A nanobody binding this site has to cover a small hydrophobic patch surrounded by charged and polar side chains, most of the charged ones acidic. Burying such groups strips away their water, a cost that hydrogen bonds must repay. The site is formed by helices and an adjoining loop of a Microbacteriaceae transcriptional regulator with an XRE-family helix-turn-helix domain.

Target sequence: MSEKDRLMDDASQATASTRPERLWRHLVGEQLRGIRTERGETLRDVAARAAVSPQYLSEIERGHKEPSSEILAALGESLDTTLLDLTNGVADRLRSATASRGEFTLAA

Starting nanobody: QVQLQESGGGLVQAGDSLRLSCAASGRTDSISGMGWFRQAPGKEREFVAGISRKVGITHYADFVKGRFTISRDNVKNTVYLQMNSLKPEDTAVYYCAAQKRLRRLDREEYYDYWGQGTQVTVSS

Computed backbone of the complex, before any changes:
């Protein structure tokens, strides 16, 4: 096994572990999906009101796409909530997730 | 269907704290958003705070501004309103209300079930 292979593996692992925006994007998507399903609404209904495609909304909900602040605001309006309340809910999810990881990560 | 019972009201001095509780019973799996409204003598009922059941959305009226905190216990089907730094102007009957499905939390017309209210009186 070459030294080059070991260095490439190390760099790949370090890059993957330092992506906090992946966590944020995932939590935003979870929050949006949670609101939509709690309202009993379909992707089609919510997406139409927000002027996005149902496919795009589905990708946002699954954390595959990061919406702009304008799109996030439009989705909030479609879900009958404010941007402030939406982002507070995401922050709550983040606090729960990082509290569990942060306790162990900080100890390392 | 769904019954809401408020408790925790009473007479307190300005600057004191109170914690209101609202226990939901009946077909509680069919409700979502819950909120607190209040009505002072001679005034219209106004929104105080609301919370979603599952996703954790909270919303507060502007006059609350950090003095009140809404929370929920889904196991007990109970919503709480922690009221700190109470003022005489907070004197009112406080009503718990619930939505059949999550709607805008600050709109009285979106609430389907209402409690009987609990009196909060804040003297100077």
């Amino acid at each position: 096994m070459s030294e080059k292979d070991r260095l490439m593996d190390d760099a790949s692992q370090a890059t993957a572990s330092t992506r906090p925006e992946r966590l944020w994007r995932h939590l935003v998507g979870e929050q949006l999906r949670g609101i939509r399903t709690e309202r009993g609404e379909t992707l089609r209904d919510v997406a139409a009101r927000a002027a996005v495609s149902p496919q795009y909304l589905s990708e946002i909900e699954r954390g595959h796409k990061e919406p702009s602040s304008e799109i996030l605001a439009a989705l909030g309006e479609s879900l009958d909530t404010t941007l402030l309340d939406l982002t507070n809910g995401v922050a709550d999810r983040l606090r729960s997730a990082t509290a569990s990881r942060g306790e162990f990560t900080l100890a390392a | 269907q769904v019954q809401l019972q408020e408790s925790g009201g009473g007479l307190v001095q300005a600057g004191d704290s109170l914690r209101l509780s609202c226990a939901a019973s009946g077909r509680t799996d069919s409700i979502s958003g819950m909120g607190w409204f209040r009505q002072a003598p001679g005034k219209e009922r106004e929104f105080v705070a609301g919370i979603s059941r599952k996703v954790g959305i909270t919303h507060y009226a502007d006059f609350v501004k950090g003095r009140f905190t809404i929370s929920r216990d889904n196991v007990k089907n109970t919503v709480y309103l922690q009221m700190n730094s109470l003022k005489p102007e907070d004197t009112a009957v406080y009503y718990c209300a619930a939505q059949k499905r999550l709607r805008r939390l600050d709109r009285e017309e979106y609430y389907d079930y209402w409690g009987q209210g609990t009196q909060v009186t804040v003297s100077s």

Every structure and binding effect described here is computed, and none is measured. Residues are numbered sequentially along each chain, not by an antibody scheme, and mutations are always in the binder.

In the starting model, all three CDRs converge on target E38. CDR2 also covers target G34, I35 and D85, while CDR3 reaches target R39 and D80. Each variant is made from the best design so far, the incumbent, and compared with it.

## Variant 1: L102G

L102G removes a CDR3 side chain that rests against target E38 and R39, at a position whose backbone hydrogen-bonds to R39. Benchmarked against the incumbent, the variant ranks lower for predicted binding. It cannot be placed reliably on the target, but glycine probably both forfeits the packing and loosens the loop.

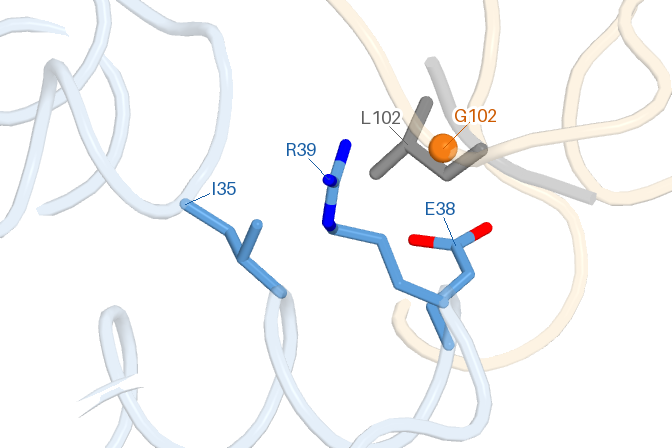
L102G beside target I35, E38 and R39, with the old side chain in gray, the new residue in orange and the target residues in blue. In every panel, a dashed line is a polar contact in that particular model; the text counts only contacts that most of the models share.

## Variant 2: S52G/R53H/L102I

In CDR2, S52 grazes target E38 and R53 hydrogen-bonds to it through the backbone, while L102 in CDR3 lies against target E38 and R39. Once S52G/R53H/L102I is made, the binder is expected to grip more loosely than the incumbent. No dependable binding geometry emerges. The surroundings of E38 may be disturbed from both loops, but no single mutation can be blamed.

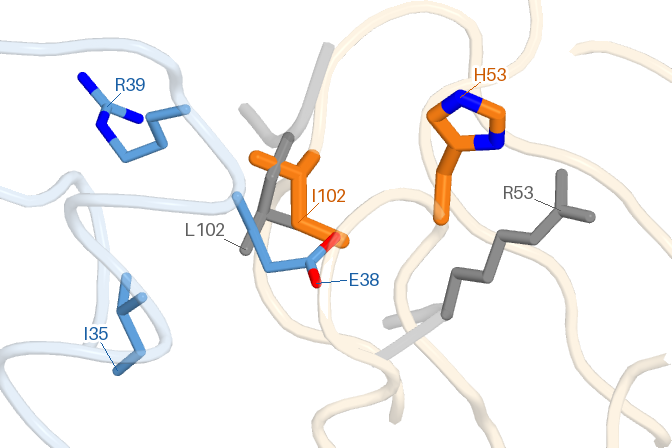
L102I and R53H with target I35, E38 and R39.

## Variant 3: S32K

S32K lengthens a small CDR1 residue that touches target E38 and hydrogen-bonds to it. Here the prediction is that the variant binds worse, and its position on the target is uncertain. Lysine could in principle form a salt bridge with the glutamate, but it is probably too long for a spot that serine already reaches.

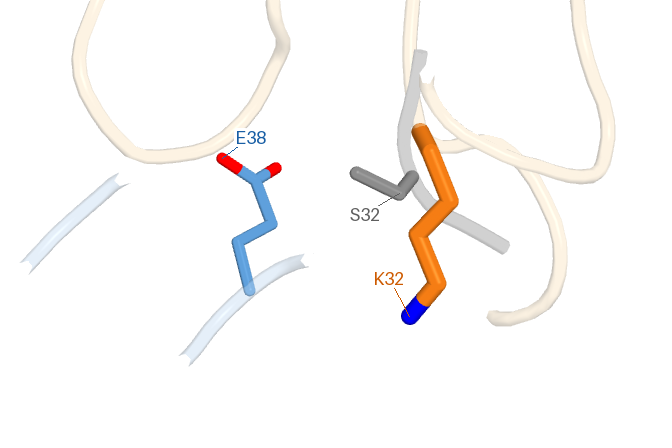
S32K next to target E38.

## Variant 4: L102I

L102I, now alone, replaces the leucine lying against target E38 and R39 with its isomer. The model says this weakens the interface, and it offers no trustworthy new contacts. Since size and hydrophobicity hardly change, shape is the likely cause: isoleucine branches nearer the backbone and may fit less well along the aliphatic stems of those target side chains.

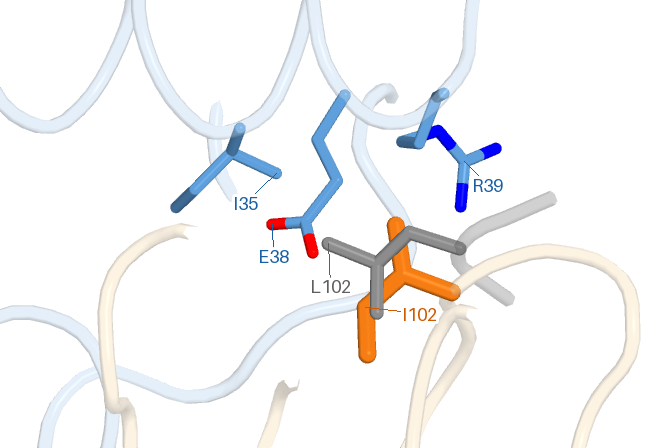
L102I with target I35, E38 and R39.

## Variant 5: S52R/R53Y/R104Y

S52R/R53Y/R104Y changes two CDR2 neighbours of target E38, plus the CDR3 arginine that leans on target D80 and hydrogen-bonds to it through its own backbone. Set against the incumbent, the variant ranks lower for computed binding. Its placement is unresolved, so crowding of E38 by the much larger R52 is only one possible explanation.

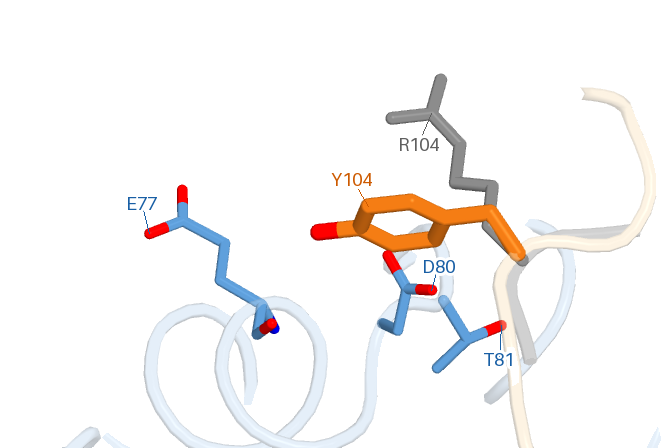
R104Y near target E77, D80 and T81, with the variant laid onto the incumbent's pose.

## Variant 6: D29G/V55L/R107K

Binder V55 covers target G34 and I35, and its backbone hydrogen-bonds to target Q31 and E38. Binder D29 and R107 make no lasting contact. With D29G/V55L/R107K in place, the predicted grip is looser than the incumbent's, and no clear docking emerges. Target G34 allows a close approach to the helix, where leucine may be too long, although the other mutations could affect loop shape.

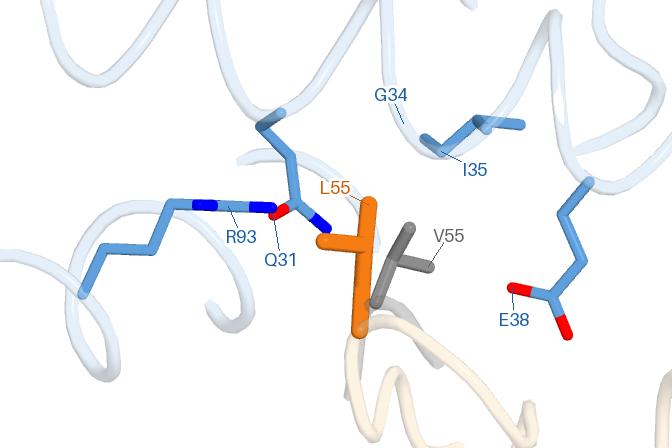
V55L superposed on the incumbent's pose, among target Q31, G34, I35, E38 and R93.

## Variant 7: S52D/K54E/R104L

S52D/K54E/R104L replaces the serine skimming target E38, the lysine that lies along E38 and bonds to it through the backbone, and the arginine on target D80. The upshot is worse predicted binding, with no well-defined complex. Placing new carboxylates beside a glutamate is plausibly repulsive, though R104L may contribute too.

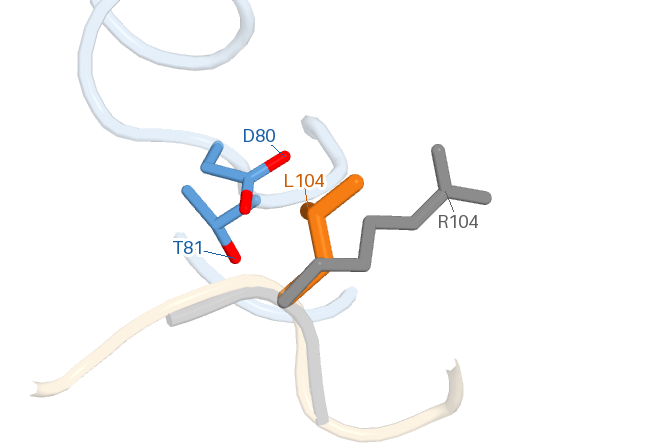
R104L near target D80 and T81, overlaid on the incumbent's pose.

## Variant 8: S52K/I57T/R101E

Binder I57 sits against target I35 and D85, while S52 brushes target E38 and R101 brushes target E38, R39 and E41. The model says S52K/I57T/R101E weakens the interface, so the starting design remains the incumbent. The new contacts cannot be read with confidence. Threonine offers less hydrophobic surface, glutamate brings negative charge toward acidic residues, and lysine may not fit; any of these could matter.

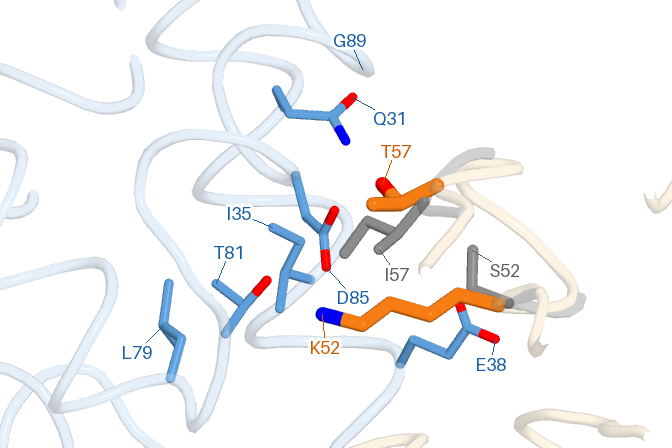
I57T and S52K laid onto the incumbent's pose, with target residues including Q31, I35, E38 and D85.

## Variant 9: T58I/H59S/R104H

T58I/H59S/R104H alters a threonine that only skims target D85, a histidine that touches and hydrogen-bonds to D85, and the arginine on target D80. Benchmarked against the incumbent, the variant ranks higher for predicted binding, and all three mutations are carried forward.

I58 still only skims D85, S59 has no persistent contact, and H104 rests on D80 without the earlier backbone bond. Binder V55 gains packing against target E38. With hydrogen bonds lost, these contacts do not readily explain the improvement.

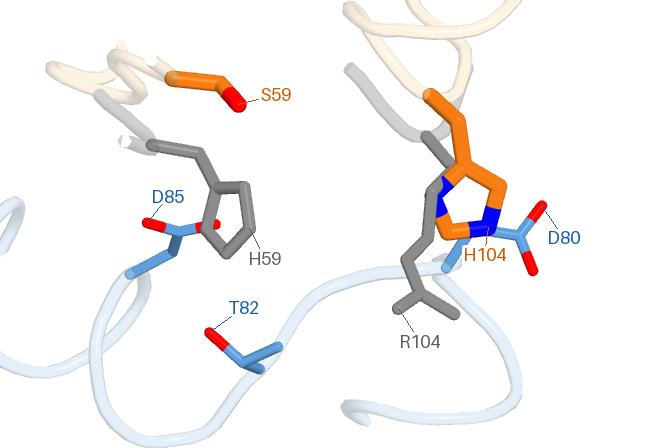
R104H and H59S with target D80, T82 and D85.

## Variant 10: H104R/D106R/R107S

Binder H104 now lies against target D80, whereas D106 and R107 have no regular partner on the target. Once H104R/D106R/R107S is made, the binder is predicted to hold far more loosely than the incumbent. It finds no convincing orientation. The result fits a preference for histidine at 104, but the charge changes further along CDR3 could also reshape the loop.

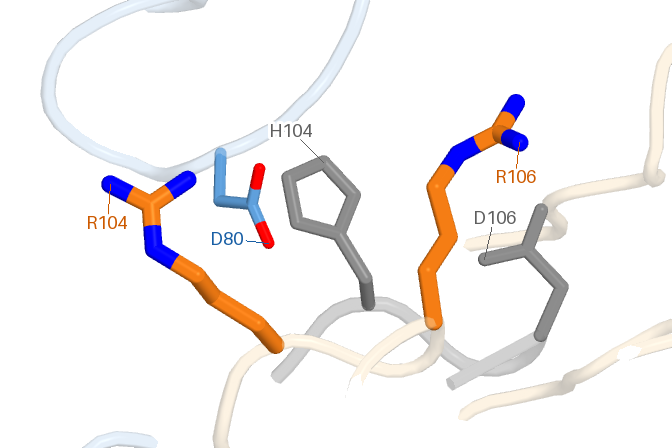
H104R and D106R with target D80.

## Variant 11: S59H

S59H restores the original histidine in place of a serine with no stable target contact. This time the variant is predicted to bind better, and it becomes the incumbent. H59 again hydrogen-bonds to target D85, probably spanning a gap that serine cannot. This suggests that the gain in variant 9 comes from T58I, R104H or both, in spite of H59S.

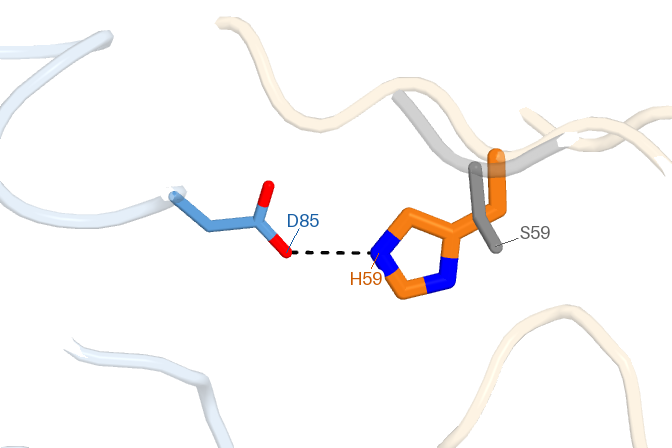
S59H beside target D85.

## Variant 12: S32G/L102I/R103Y

In the current model, binder S32 and the backbone of L102 hydrogen-bond to the backbone of target E38, and L102 still lies across target E38 and R39. Binder R103 bonds to the backbone of R39 despite their like charges. The model says S32G/L102I/R103Y greatly weakens the interface, leaving the binder's placement in doubt. Any relief of charge repulsion is apparently outweighed. L102I is already unfavorable alone in the starting design, but its share here is unknown.

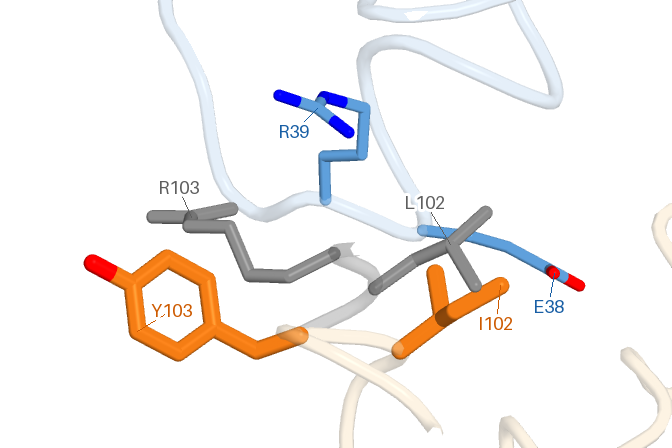
L102I and R103Y with target E38 and R39.

## Variant 13: V55F/H104R/D106G

V55F/H104R/D106G changes the valine nestled against target G34, I35 and E38, the histidine now both touching and hydrogen-bonding to target D80, and an aspartate without steady contacts. Compared with the incumbent, the variant ranks far lower for predicted binding. No reliable complex is obtained. Phenylalanine may be too bulky against the helix, and the return to arginine at 104 is also suspect.

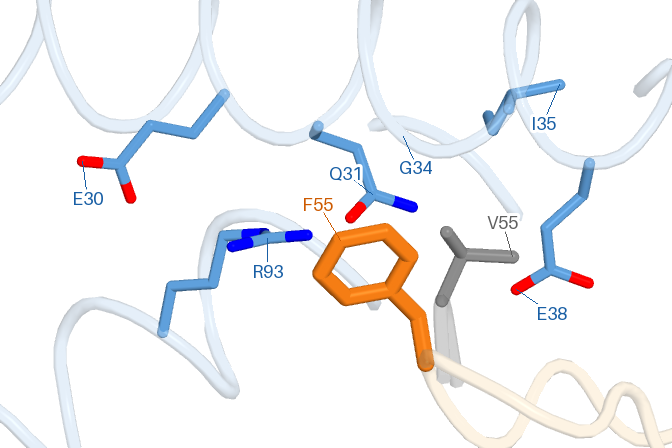
V55F superposed on the incumbent's pose, with target residues including Q31, G34, I35 and E38.

## Variant 14: I57Q/R101Q/D106G

Binder I57 contacts target I35 and D85, R101 now rests on target R39 and G40, and D106 remains unengaged. Once I57Q/R101Q/D106G is made, the binder is expected to grip more tightly, and this variant takes over as incumbent.

Q57 keeps the contact with I35 and adds hydrogen bonds to target Q31, T81 and the backbone of D85. Q101 only grazes R39, and G106 has no lasting contact. The binder also shifts around target E38: S52 gains a hydrogen bond to it, S32 switches from its backbone to its side chain, and K54 settles against it. Binder V55 gives up its packing on E38 and its backbone bond to Q31. Glutamine seems well suited to a hydrophobic spot with a polar rim, but no variant separates its effect from those of the other two mutations.

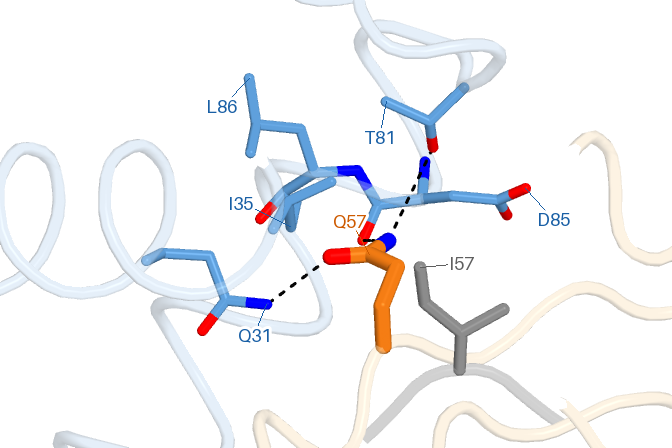
I57Q among target Q31, I35, T81, D85 and L86.

## Variant 15: S52G/I58T/Q101R

S52G/I58T/Q101R removes the hydroxyl now bonded to target E38 and reverts two residues that lightly touch target D85 and R39, respectively. What comes out is far worse predicted binding, with no secure placement. Loss of the serine's hydrogen bond is a plausible cause, although each reversion also undoes part of an earlier favorable set.

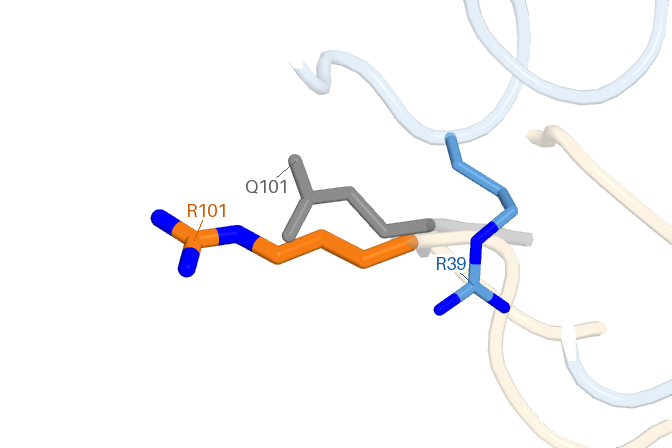
Q101R near target R39, with the variant laid onto the incumbent's pose.

## Variant 16: H104N

H104N exchanges the ring resting on target D80 for a smaller amide. The model says this weakens the interface greatly, and the incumbent stays. N104 makes only glancing contact with target R39 and D80. Over in CDR2, S52 loses its hydrogen bond to target E38, and Q57 loses those to target Q31 and the D85 backbone. The histidine may therefore brace the whole binder in an orientation that lets those distant bonds form.

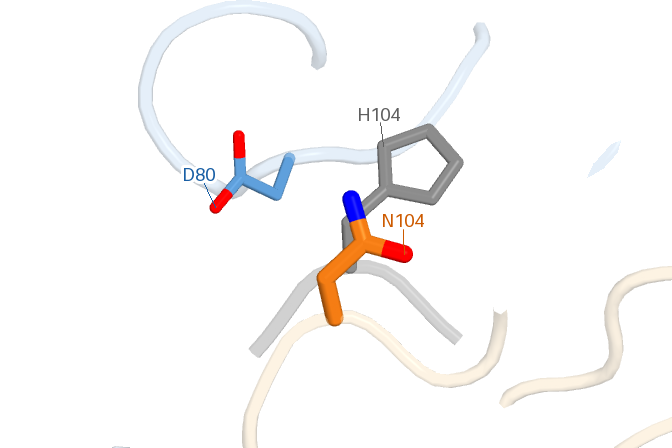
H104N beside target D80.

## The resulting design and what the target wants

The best design overall is variant 14, which carries I57Q/T58I/R101Q/R104H/D106G relative to the start. Its predicted binding is far better than the starting nanobody's, and its interface is modelled with moderate confidence.

Final sequence: QVQLQESGGGLVQAGDSLRLSCAASGRTDSISGMGWFRQAPGKEREFVAGISRKVGQIHYADFVKGRFTISRDNVKNTVYLQMNSLKPEDTAVYYCAAQKQLRHLGREEYYDYWGQGTQVTVSS

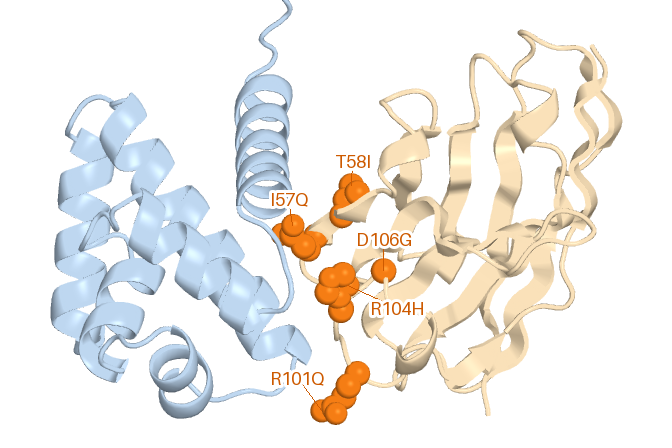
The whole final complex, with the target in pale blue, the binder in pale orange and the side chains that differ from the start as orange spheres.

The predictions favor a binder that surrounds target E38 with small hydroxyl side chains at 32 and 52 and the backbone of residues 53 to 55. Beside these, they favor closely fitted hydrophobic residues: valine at 55 over target G34 and I35, and leucine at 102 against target E38 and R39, with R103 bonding to the R39 backbone. Glutamine at 57 links target I35 to its polar neighbours, while histidines at 59 and 104 meet target D85 and D80. Single mutations support S32, H59, L102 and H104. The other choices, including the peripheral I58, Q101 and G106, rest on combined mutations and modelled contacts.

The predictions disfavor lysine at 32, serine at 59, glycine or isoleucine at 102, and asparagine at 104. Less certainly, they argue against glycine or charged residues at 52, added acids near target E38, larger side chains at 55, and arginine at 104. Acidic as this site is, the models appear to reward close fit and well-placed hydrogen bonds more than added positive charge.